# Nanobody edits against the bacterial protein CutA

The target was CutA, a bacterial divalent-cation tolerance protein. The site spanned two helices, the loops beside them and an adjoining stretch of β-strand. All structures and outcomes here came from computational prediction, and real binding may differ.

Target sequence: MILVATTTPDRATADAIAAALVEQRLAACVQISGPITSVYRWEGAVETGQEWLCTAKTTAERWLEVERLVTELHPYETPELIATPITHASPVYAEWLREQVAESAGRSR

Starting nanobody: QVQLVESGGGLVQAGGSLRLSCVVSGSIDIDYWFGWYRQAPGKQRELVAAIAKNGYPFYVDSVKGRFTISKDNAKKTVYLQMNSLKPEDTADYFCNLNRDPPPHGQVWGQGTQVTVSS

Predicted structure:
Amino acid sequence: MILVATTTPDRATADAIAAALVEQRLAACVQISGPITSVYRWEGAVETGQEWLCTAKTTAERWLEVERLVTELHPYETPELIATPITHASPVYAEWLREQVAESAGRSR
Amino acid sequence: QVQLVESGGGLVQAGGSLRLSCVVSGSIDIDYWFGWYRQAPGKQRELVAAIAKNGYPFYVDSVKGRFTISKDNAKKTVYLQMNSLKPEDTADYFCNLNRDPPPHGQVWGQGTQVTVSS
Repeated sequence: MILVATTTPDRATADAIAAALVEQRLAACVQISGPITSVYRWEGAVETGQEWLCTAKTTAERWLEVERLVTELHPYETPELIATPITHASPVYAEWLREQVAESAGRSR
Repeated sequence: QVQLVESGGGLVQAGGSLRLSCVVSGSIDIDYWFGWYRQAPGKQRELVAAIAKNGYPFYVDSVKGRFTISKDNAKKTVYLQMNSLKPEDTADYFCNLNRDPPPHGQVWGQGTQVTVSS
């Protein structure tokens, strides 16, 4: 199981990406946090801005499909899109998570 | 510089229809994420509909089945077709695009007023 993180320019974009991931069964759930403060280098200068953080829970088997969908939907040219392993999860939650994303997009006929 | 100009607002009776247009200039294509937002007096600006770079649409629940977002690459225009209009849809409507993280990535239009009378 993995936690996937991406950041968006506003809450509306976060809502759109989160809804698409859950509706297409690519994530079991997505938490939206924000506003957050982002600090980054932009064209040689250190910039500060507000963003919204999406944290999606899914399986490693879904990573490529999640990456494709988020890349297609995300407004940025180079969006933050990273995954971290979930090393431990409660058994009831882990079972629920796997059930939500059990279908393989484009592989089941 | 990329610029957005909205048009198509006006006064309409409840149950009527309007089509908003957002003309994009200063770019070779419209391969961007676009949003239509609205702001009623005294309220915060809220998303109404969005269209991803690949054409995938998104709608908030209050407009699903009534509004349709689309784009025409040849005309460099983003549309919002608004059907079955309600007085609650009365607002200033704004077109927006994004391509980079804040504060650099957003472009807003000037807005077009929609008034729905009962």

Numbering is sequential along each chain and follows no antibody scheme. The nanobody's CDR1 and CDR2 lay against the target's helices, while CDR3 ran past the target's Pro75–Glu77 toward Tyr40 and Trp42. A script made each mutant from the incumbent, the best design up to that point. Edited residues are always the binder's.

## Pro102→Gly

Pro102, in CDR3, rested on the target's Pro9 and hydrogen-bonded through its backbone to Tyr40. The glycine mutant ranked worse and could not be placed reliably on the target. At this stage the loop may have depended on proline's rigidity or packing.

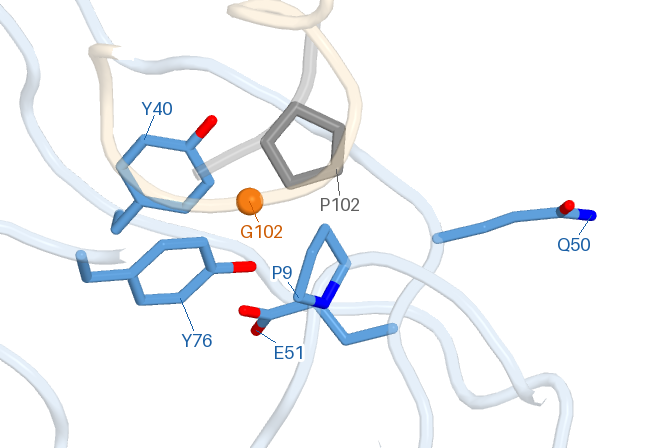
Pro102→Gly overlaid on the earlier pose near Pro9 and Tyr40, with the old side chain gray, the new one orange and target residues blue. Each close-up shows one of several predicted models, with close polar atoms joined by dashes; a bond that most other predictions lack is treated as absent in the text.

## Trp33→Lys

Trp33, in CDR1, lay against the target's Thr13 and Pro75. Lysine brought a predicted loss, with no dependable binding pose. A flexible, charged chain was probably a poor substitute for a flat ring against proline.

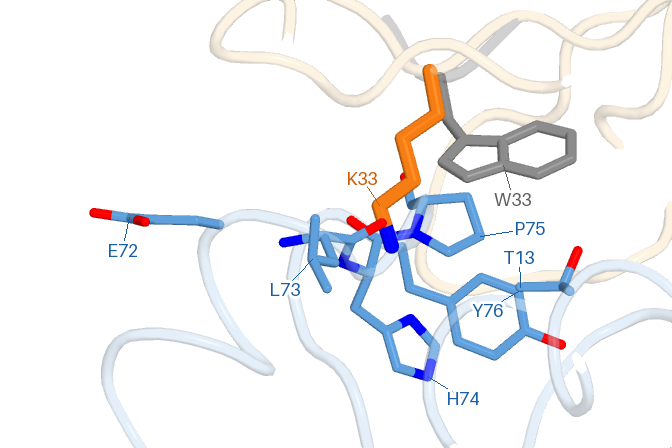
Trp33→Lys overlaid on the earlier pose, near the target's Thr13 and Pro75.

## Trp33→Asn, Lys53→Thr and Phe58→Tyr

Trp33 was replaced together with two CDR2 residues: Lys53, which grazed the target around Thr71–Tyr76, and Phe58, which sat on Ala16. This mutant ranked worse, and its placement was uncertain. Losing the aromatic ring at 33 was a plausible cause, but the edits could not be separated.

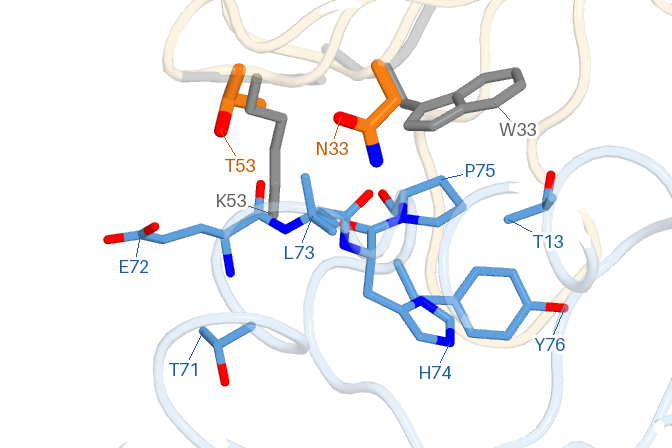
Trp33→Asn and Lys53→Thr overlaid on the earlier pose, near the target's Thr13 and Thr71–Tyr76.

## Phe58→Ile

Here only Phe58, the ring on the target's helical Ala16, was changed. The result was a predicted gain, and the mutant became the incumbent. Isoleucine kept the Ala16 contact. In CDR3, Pro101 gained the target's Trp42 and Pro102 gained Tyr76, while Asn98 left Pro9. A smaller hydrophobic group may have let the nanobody seat better against the helix.

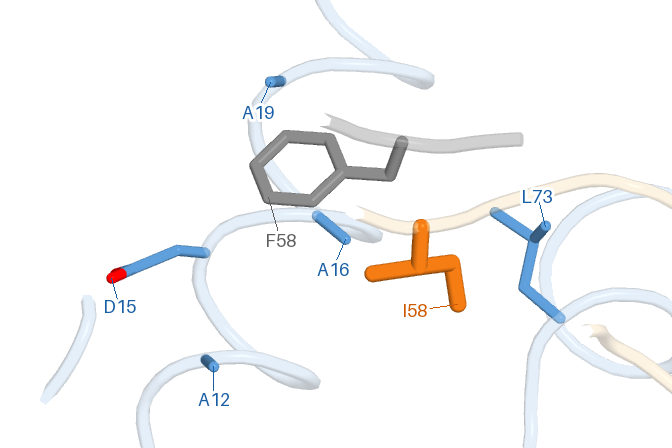
Phe58→Ile beside the target's Ala12, Ala16 and Ala19.

## Lys53→Asn

In the new incumbent, Lys53 hydrogen-bonded to the backbone of the target's His74 and Tyr76. Asparagine caused a large predicted loss and left no credible pose. It was probably too short to reach those backbone groups.

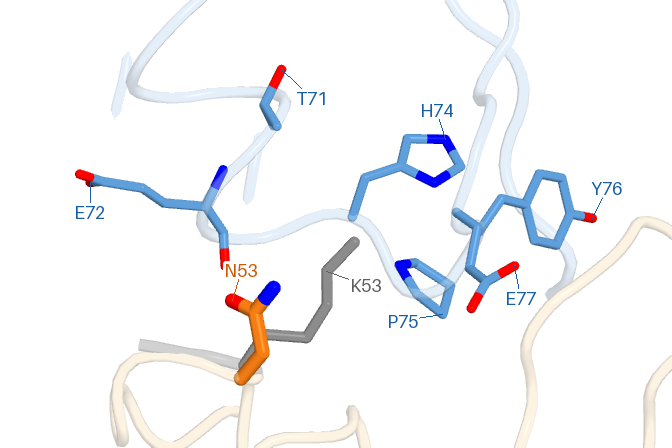
Lys53→Asn near the target's His74, Pro75 and Tyr76.

## Pro102→Gly with Ile58 present

Pro102 now touched the target's Tyr76 as well as Pro9, and kept its backbone bond to Tyr40. With glycine the ranking was essentially unchanged, so the incumbent stayed. Gly102 made no consistent contact, and the binder's His104 lost its hydrogen bonds to Trp42 and Glu47. The contacts did not explain why these losses cost so little.

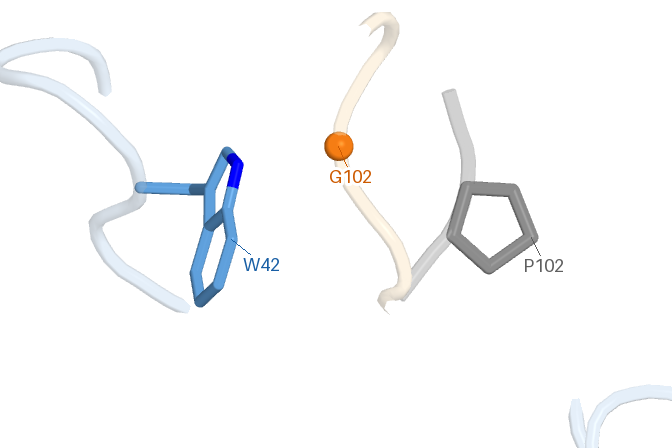
Pro102→Gly near the target's Trp42, with the previous binder overlaid on the new pose.

## His104→Ala

His104, in CDR3, both packed against and hydrogen-bonded to the target's Trp42 and Glu47. The alanine mutant ranked worse. Only the packing on Trp42 survived, suggesting that the polar ring had been useful in this version of the loop.

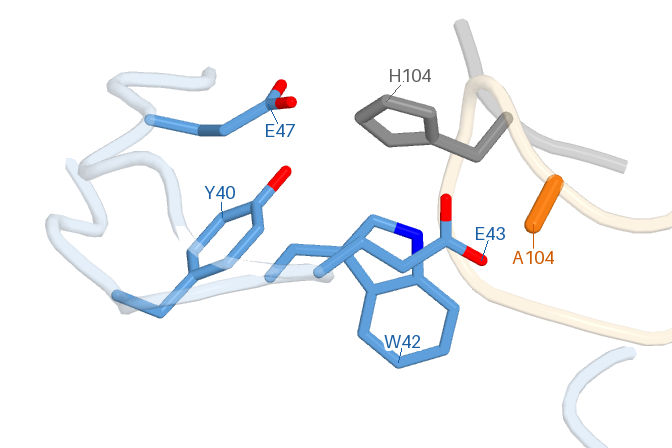
His104→Ala beside the target's Trp42 and Glu47.

## His104→Ser

The same histidine, with its bonds to the target's Trp42 and Glu47, was changed to serine. This too was a predicted loss. Serine touched Trp42 and bonded to Glu47, but the hydrogen bond to Trp42 was gone. The binder's Pro101 also left Trp42, and Lys53 lost its bond to Tyr76. A hydroxyl apparently replaced only part of what the ring did.

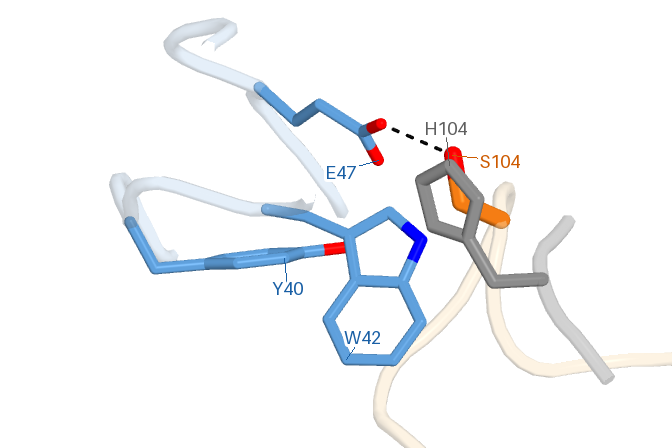
His104→Ser beside the target's Tyr40, Trp42 and Glu47.

## Trp33→Phe, Asn54→Ser and Pro101→Arg

Trp33 lay on the target's Pro75 and bonded to the backbone of Leu73. Asn54, in CDR2, bonded to Glu72, and Pro101 rested on Trp42 and Tyr76. The triple mutant ranked better and took over as incumbent.

Phe33 sat against His74 and Pro75, Ser54 only brushed Glu72, and Lys53 lost its bond to Tyr76. Arg101 lay along Tyr40 and Tyr76 and formed a salt bridge with Glu51. Arginine suits aromatic rings with an acid beyond them, making it an attractive explanation, though no mutant isolated its contribution.

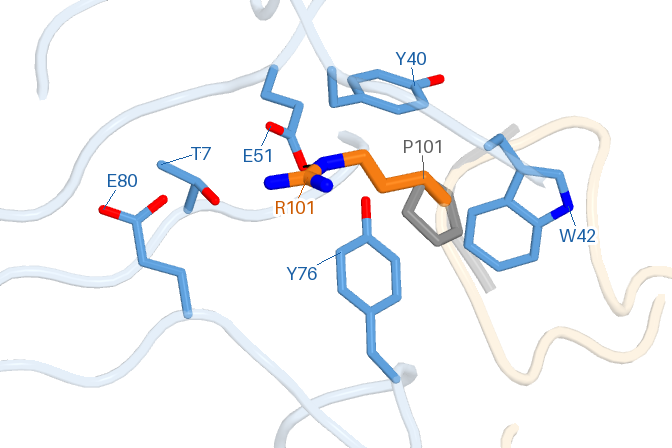
Pro101→Arg among the target's Tyr40, Glu51, Tyr76 and Glu80.

## Lys53→Asn after the triple edit

By now Lys53 only skimmed the target's Thr71, Glu72, His74 and Tyr76. Asparagine produced a predicted loss and retained just a faint contact with Glu72. Lysine's charge may have helped near this acidic stretch even without steady hydrogen bonds.

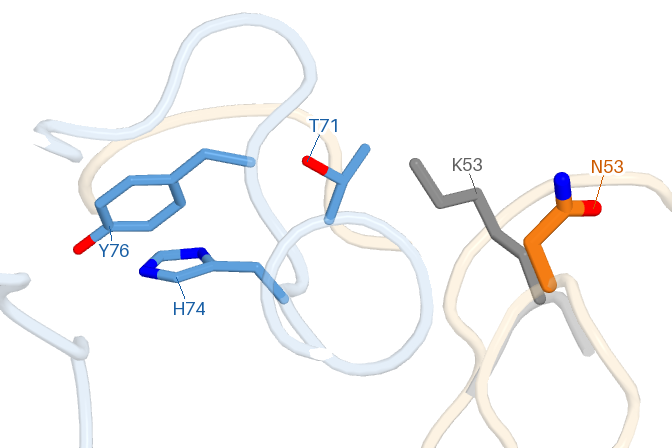
Lys53→Asn near the target's Thr71, His74 and Tyr76.

## Phe33→Val, Asn98→Leu and Arg99→Glu

Phe33 covered the target's His74 and Pro75, and Asn98 also touched Pro75. Arg99, in CDR3, lay against Glu77 and paired with it backbone to backbone. The mutant ranked far worse, with no trustworthy pose. Removing the ring and placing an acid beside Glu77 could both have hurt, but no single edit could be blamed.

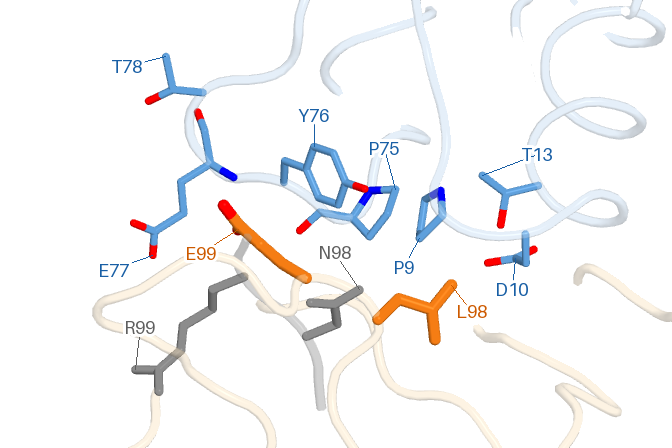
Arg99→Glu and Asn98→Leu overlaid on the earlier pose, near the target's Pro75, Tyr76 and Glu77.

## Arg99→Leu

Arg99, the backbone partner of the target's Glu77, was changed alone. Leucine ranked worse. It preserved both the backbone bond and the packing, and the binder's Lys53 gained a bond to the His74 backbone. Lost contacts therefore did not explain the result; the missing positive charge near Glu77 might have.

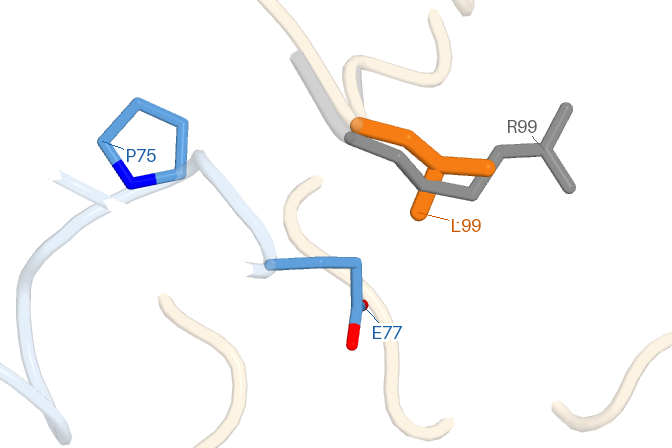
Arg99→Leu beside the target's Pro75 and Glu77.

## Pro102→Gly with Arg101 present

In this incumbent, Pro102 rested only on the target's Pro9. Glycine gave a predicted gain and was carried forward.

Gly102 itself hardly met Tyr40. However, the binder's framework Tyr37 gained packing and a hydrogen bond with Asp10, and Asn98 reached Tyr76. Asp100 came off Trp42, and His104 stopped packing on Glu47. The same edit had earlier been harmful and then neutral, so flexibility here may have paid only once the neighbouring Arg101 could anchor the loop.

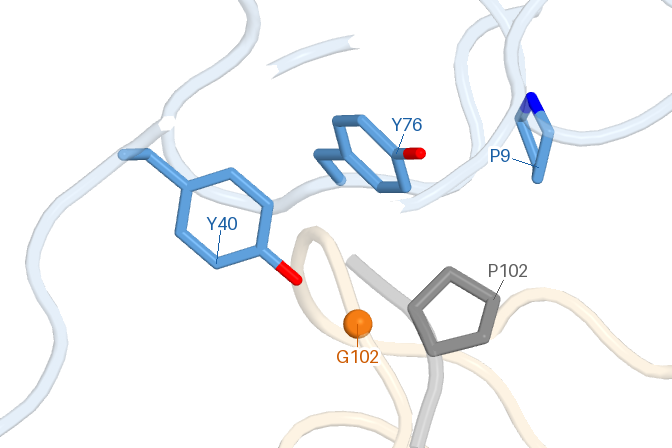
Pro102→Gly near the target's Pro9, Tyr40 and Tyr76.

## Asp29→Ser, Asp100→Gly and His104→Ala

Asp29, in CDR1, had no regular target contact, and Asp100 grazed the target's Tyr76 and Thr78. His104 bonded to Trp42 and Glu47. The mutant ranked about level with the incumbent, which was retained.

Ser29 stayed clear of the target. Gly100 made backbone bonds to Glu77 and Thr78, while Ala104 bonded through its backbone to Tyr40 and Trp42 and packed on both, along with Glu47. The binder's Arg99 lost its Glu77 bond, Ile58 left Ala12 and Asn98 left Pro75. CDR3 seemed to have traded one arrangement for a comparable one.

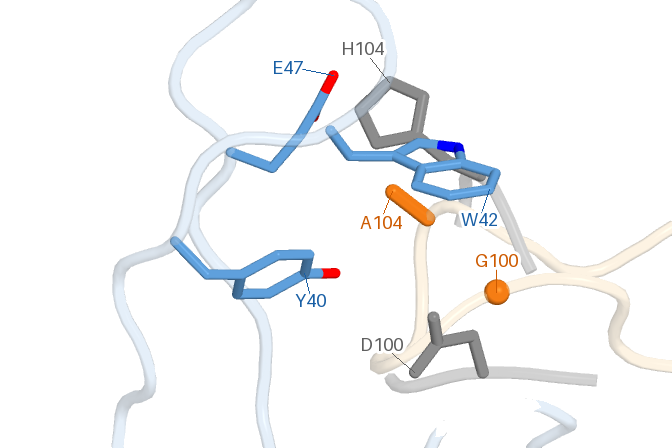
His104→Ala and Asp100→Gly near the target's Tyr40, Trp42 and Glu47, with the previous binder overlaid on the new pose.

## Tyr56→Phe

Tyr56, in CDR2, leaned on the target's Leu73. Phenylalanine brought neither a predicted gain nor a loss, and the incumbent kept tyrosine. The Leu73 contact persisted, which suggested that the hydroxyl contributed little.

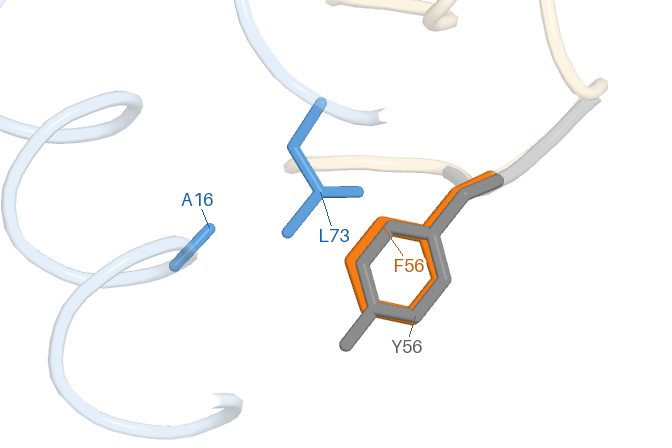
Tyr56→Phe beside the target's Ala16 and Leu73.

## Asp100→Gly

Asp100, in light contact with the target's Tyr76 and Thr78, was now edited by itself. The outcome was a predicted loss.

Gly100 again bonded to the backbone of Glu77 and Thr78, and the binder's Tyr32 reached Glu77. Once more, Arg99 lost its backbone bond, Ile58 left Ala12 and Asn98 left Pro75. The new bonds apparently did not repay that shift. In the earlier triple mutant, Ala104 or Ser29 may have offset the cost.

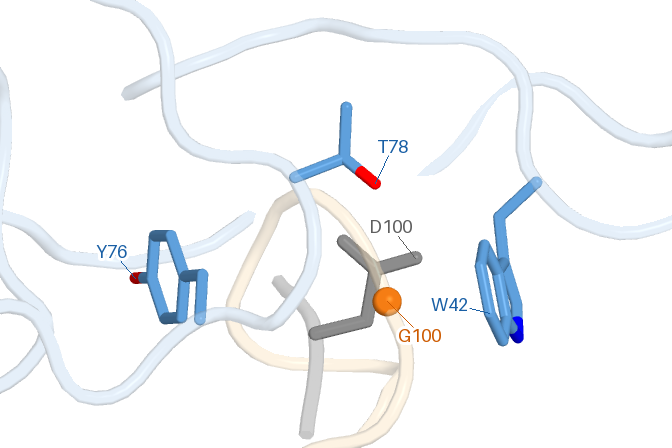
Asp100→Gly near the target's Trp42, Tyr76 and Thr78.

## Ala52→Ser, Tyr56→Asp and Arg99→Asn

Ala52, in CDR2, shared the target's Leu73 with Tyr56, while Arg99 paired with Glu77. Together the edits caused a large predicted loss.

Ser52 bonded to Glu72 instead, Asp56 put a negative charge near that same glutamate, and Asn99 scarcely reached Glu77. The binder's Arg101 also lost a hydrogen bond to Thr7. Charge repulsion, lost hydrophobic packing and the missing arginine could each have contributed.

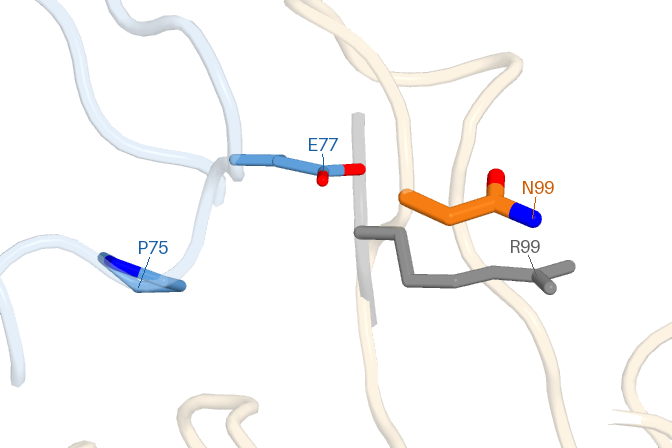
Arg99→Asn near the target's Pro75 and Glu77.

## Arg99→Leu with Gly102 present

Arg99 still held its packing and backbone bond with the target's Glu77. This time leucine ranked far worse.

Leu99 made only a marginal contact with Glu77, which instead met the binder's Tyr32 and formed a salt bridge with Lys53. Ile58 left Ala12, Asn98 left Pro75 and Arg101 lost Thr7. The loop containing Gly102, presumably more flexible, may have relied more heavily on Arg99 to stay in place.

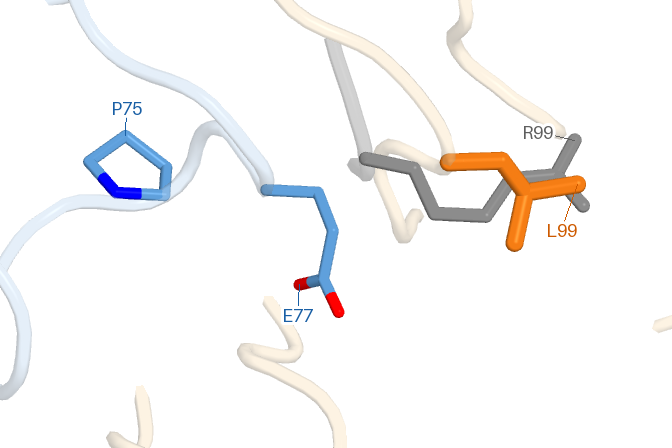
Arg99→Leu near the target's Pro75 and Glu77.

## The best design and what the predictions favor

The best design carried Trp33→Phe, Asn54→Ser, Phe58→Ile, Pro101→Arg and Pro102→Gly. It ranked far better than the starting nanobody, and its interface was predicted with moderate confidence.

Final nanobody: QVQLVESGGGLVQAGGSLRLSCVVSGSIDIDYFFGWYRQAPGKQRELVAAIAKSGYPIYVDSVKGRFTISKDNAKKTVYLQMNSLKPEDTADYFCNLNRDRGPHGQVWGQGTQVTVSS

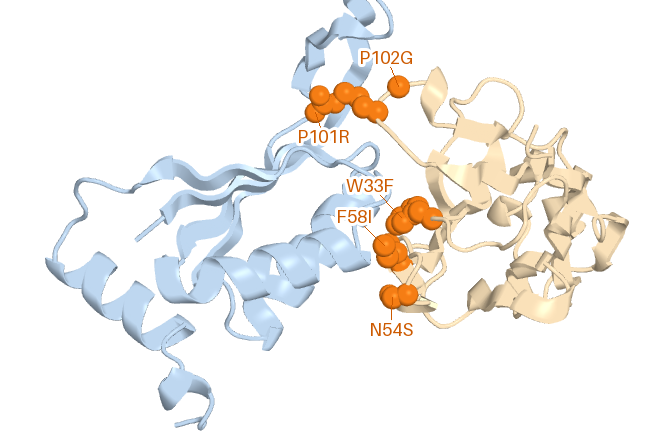
The whole final complex, with the target pale blue, the binder pale orange and the side chains that differ from the start as orange spheres.

Against the target's helices and the adjoining loop, the predictions favored nonpolar packing. That meant an aromatic residue at binder position 33 on His74 and Pro75, Ala52 and either tyrosine or phenylalanine at 56 on Leu73, and isoleucine at 58 on Ala12, Thr13 and Ala16. Framework Tyr37 and Leu47 met the target's Asp10.

Near the target's acids, they favored long, positive side chains: Lys53 near Glu72, Arg99 on Glu77, and Arg101. In the final model, Arg101 packed on Tyr40 and Tyr76, bonded to Thr7 and formed salt bridges with Glu51 and Glu80, although it was never tested alone. His104 supplied hydrogen bonds to Trp42 and Glu47 and outranked smaller residues in single edits. Glycine at 102 helped only in the design that already carried Phe33, Ser54 and Arg101.

The predictions argued against losing the ring at 33, replacing Lys53 or Arg99 with neutral residues, and putting glycine at 100 on its own. Acids facing the target's Glu72 or Glu77 also looked unfavorable, though that evidence came only from combined edits.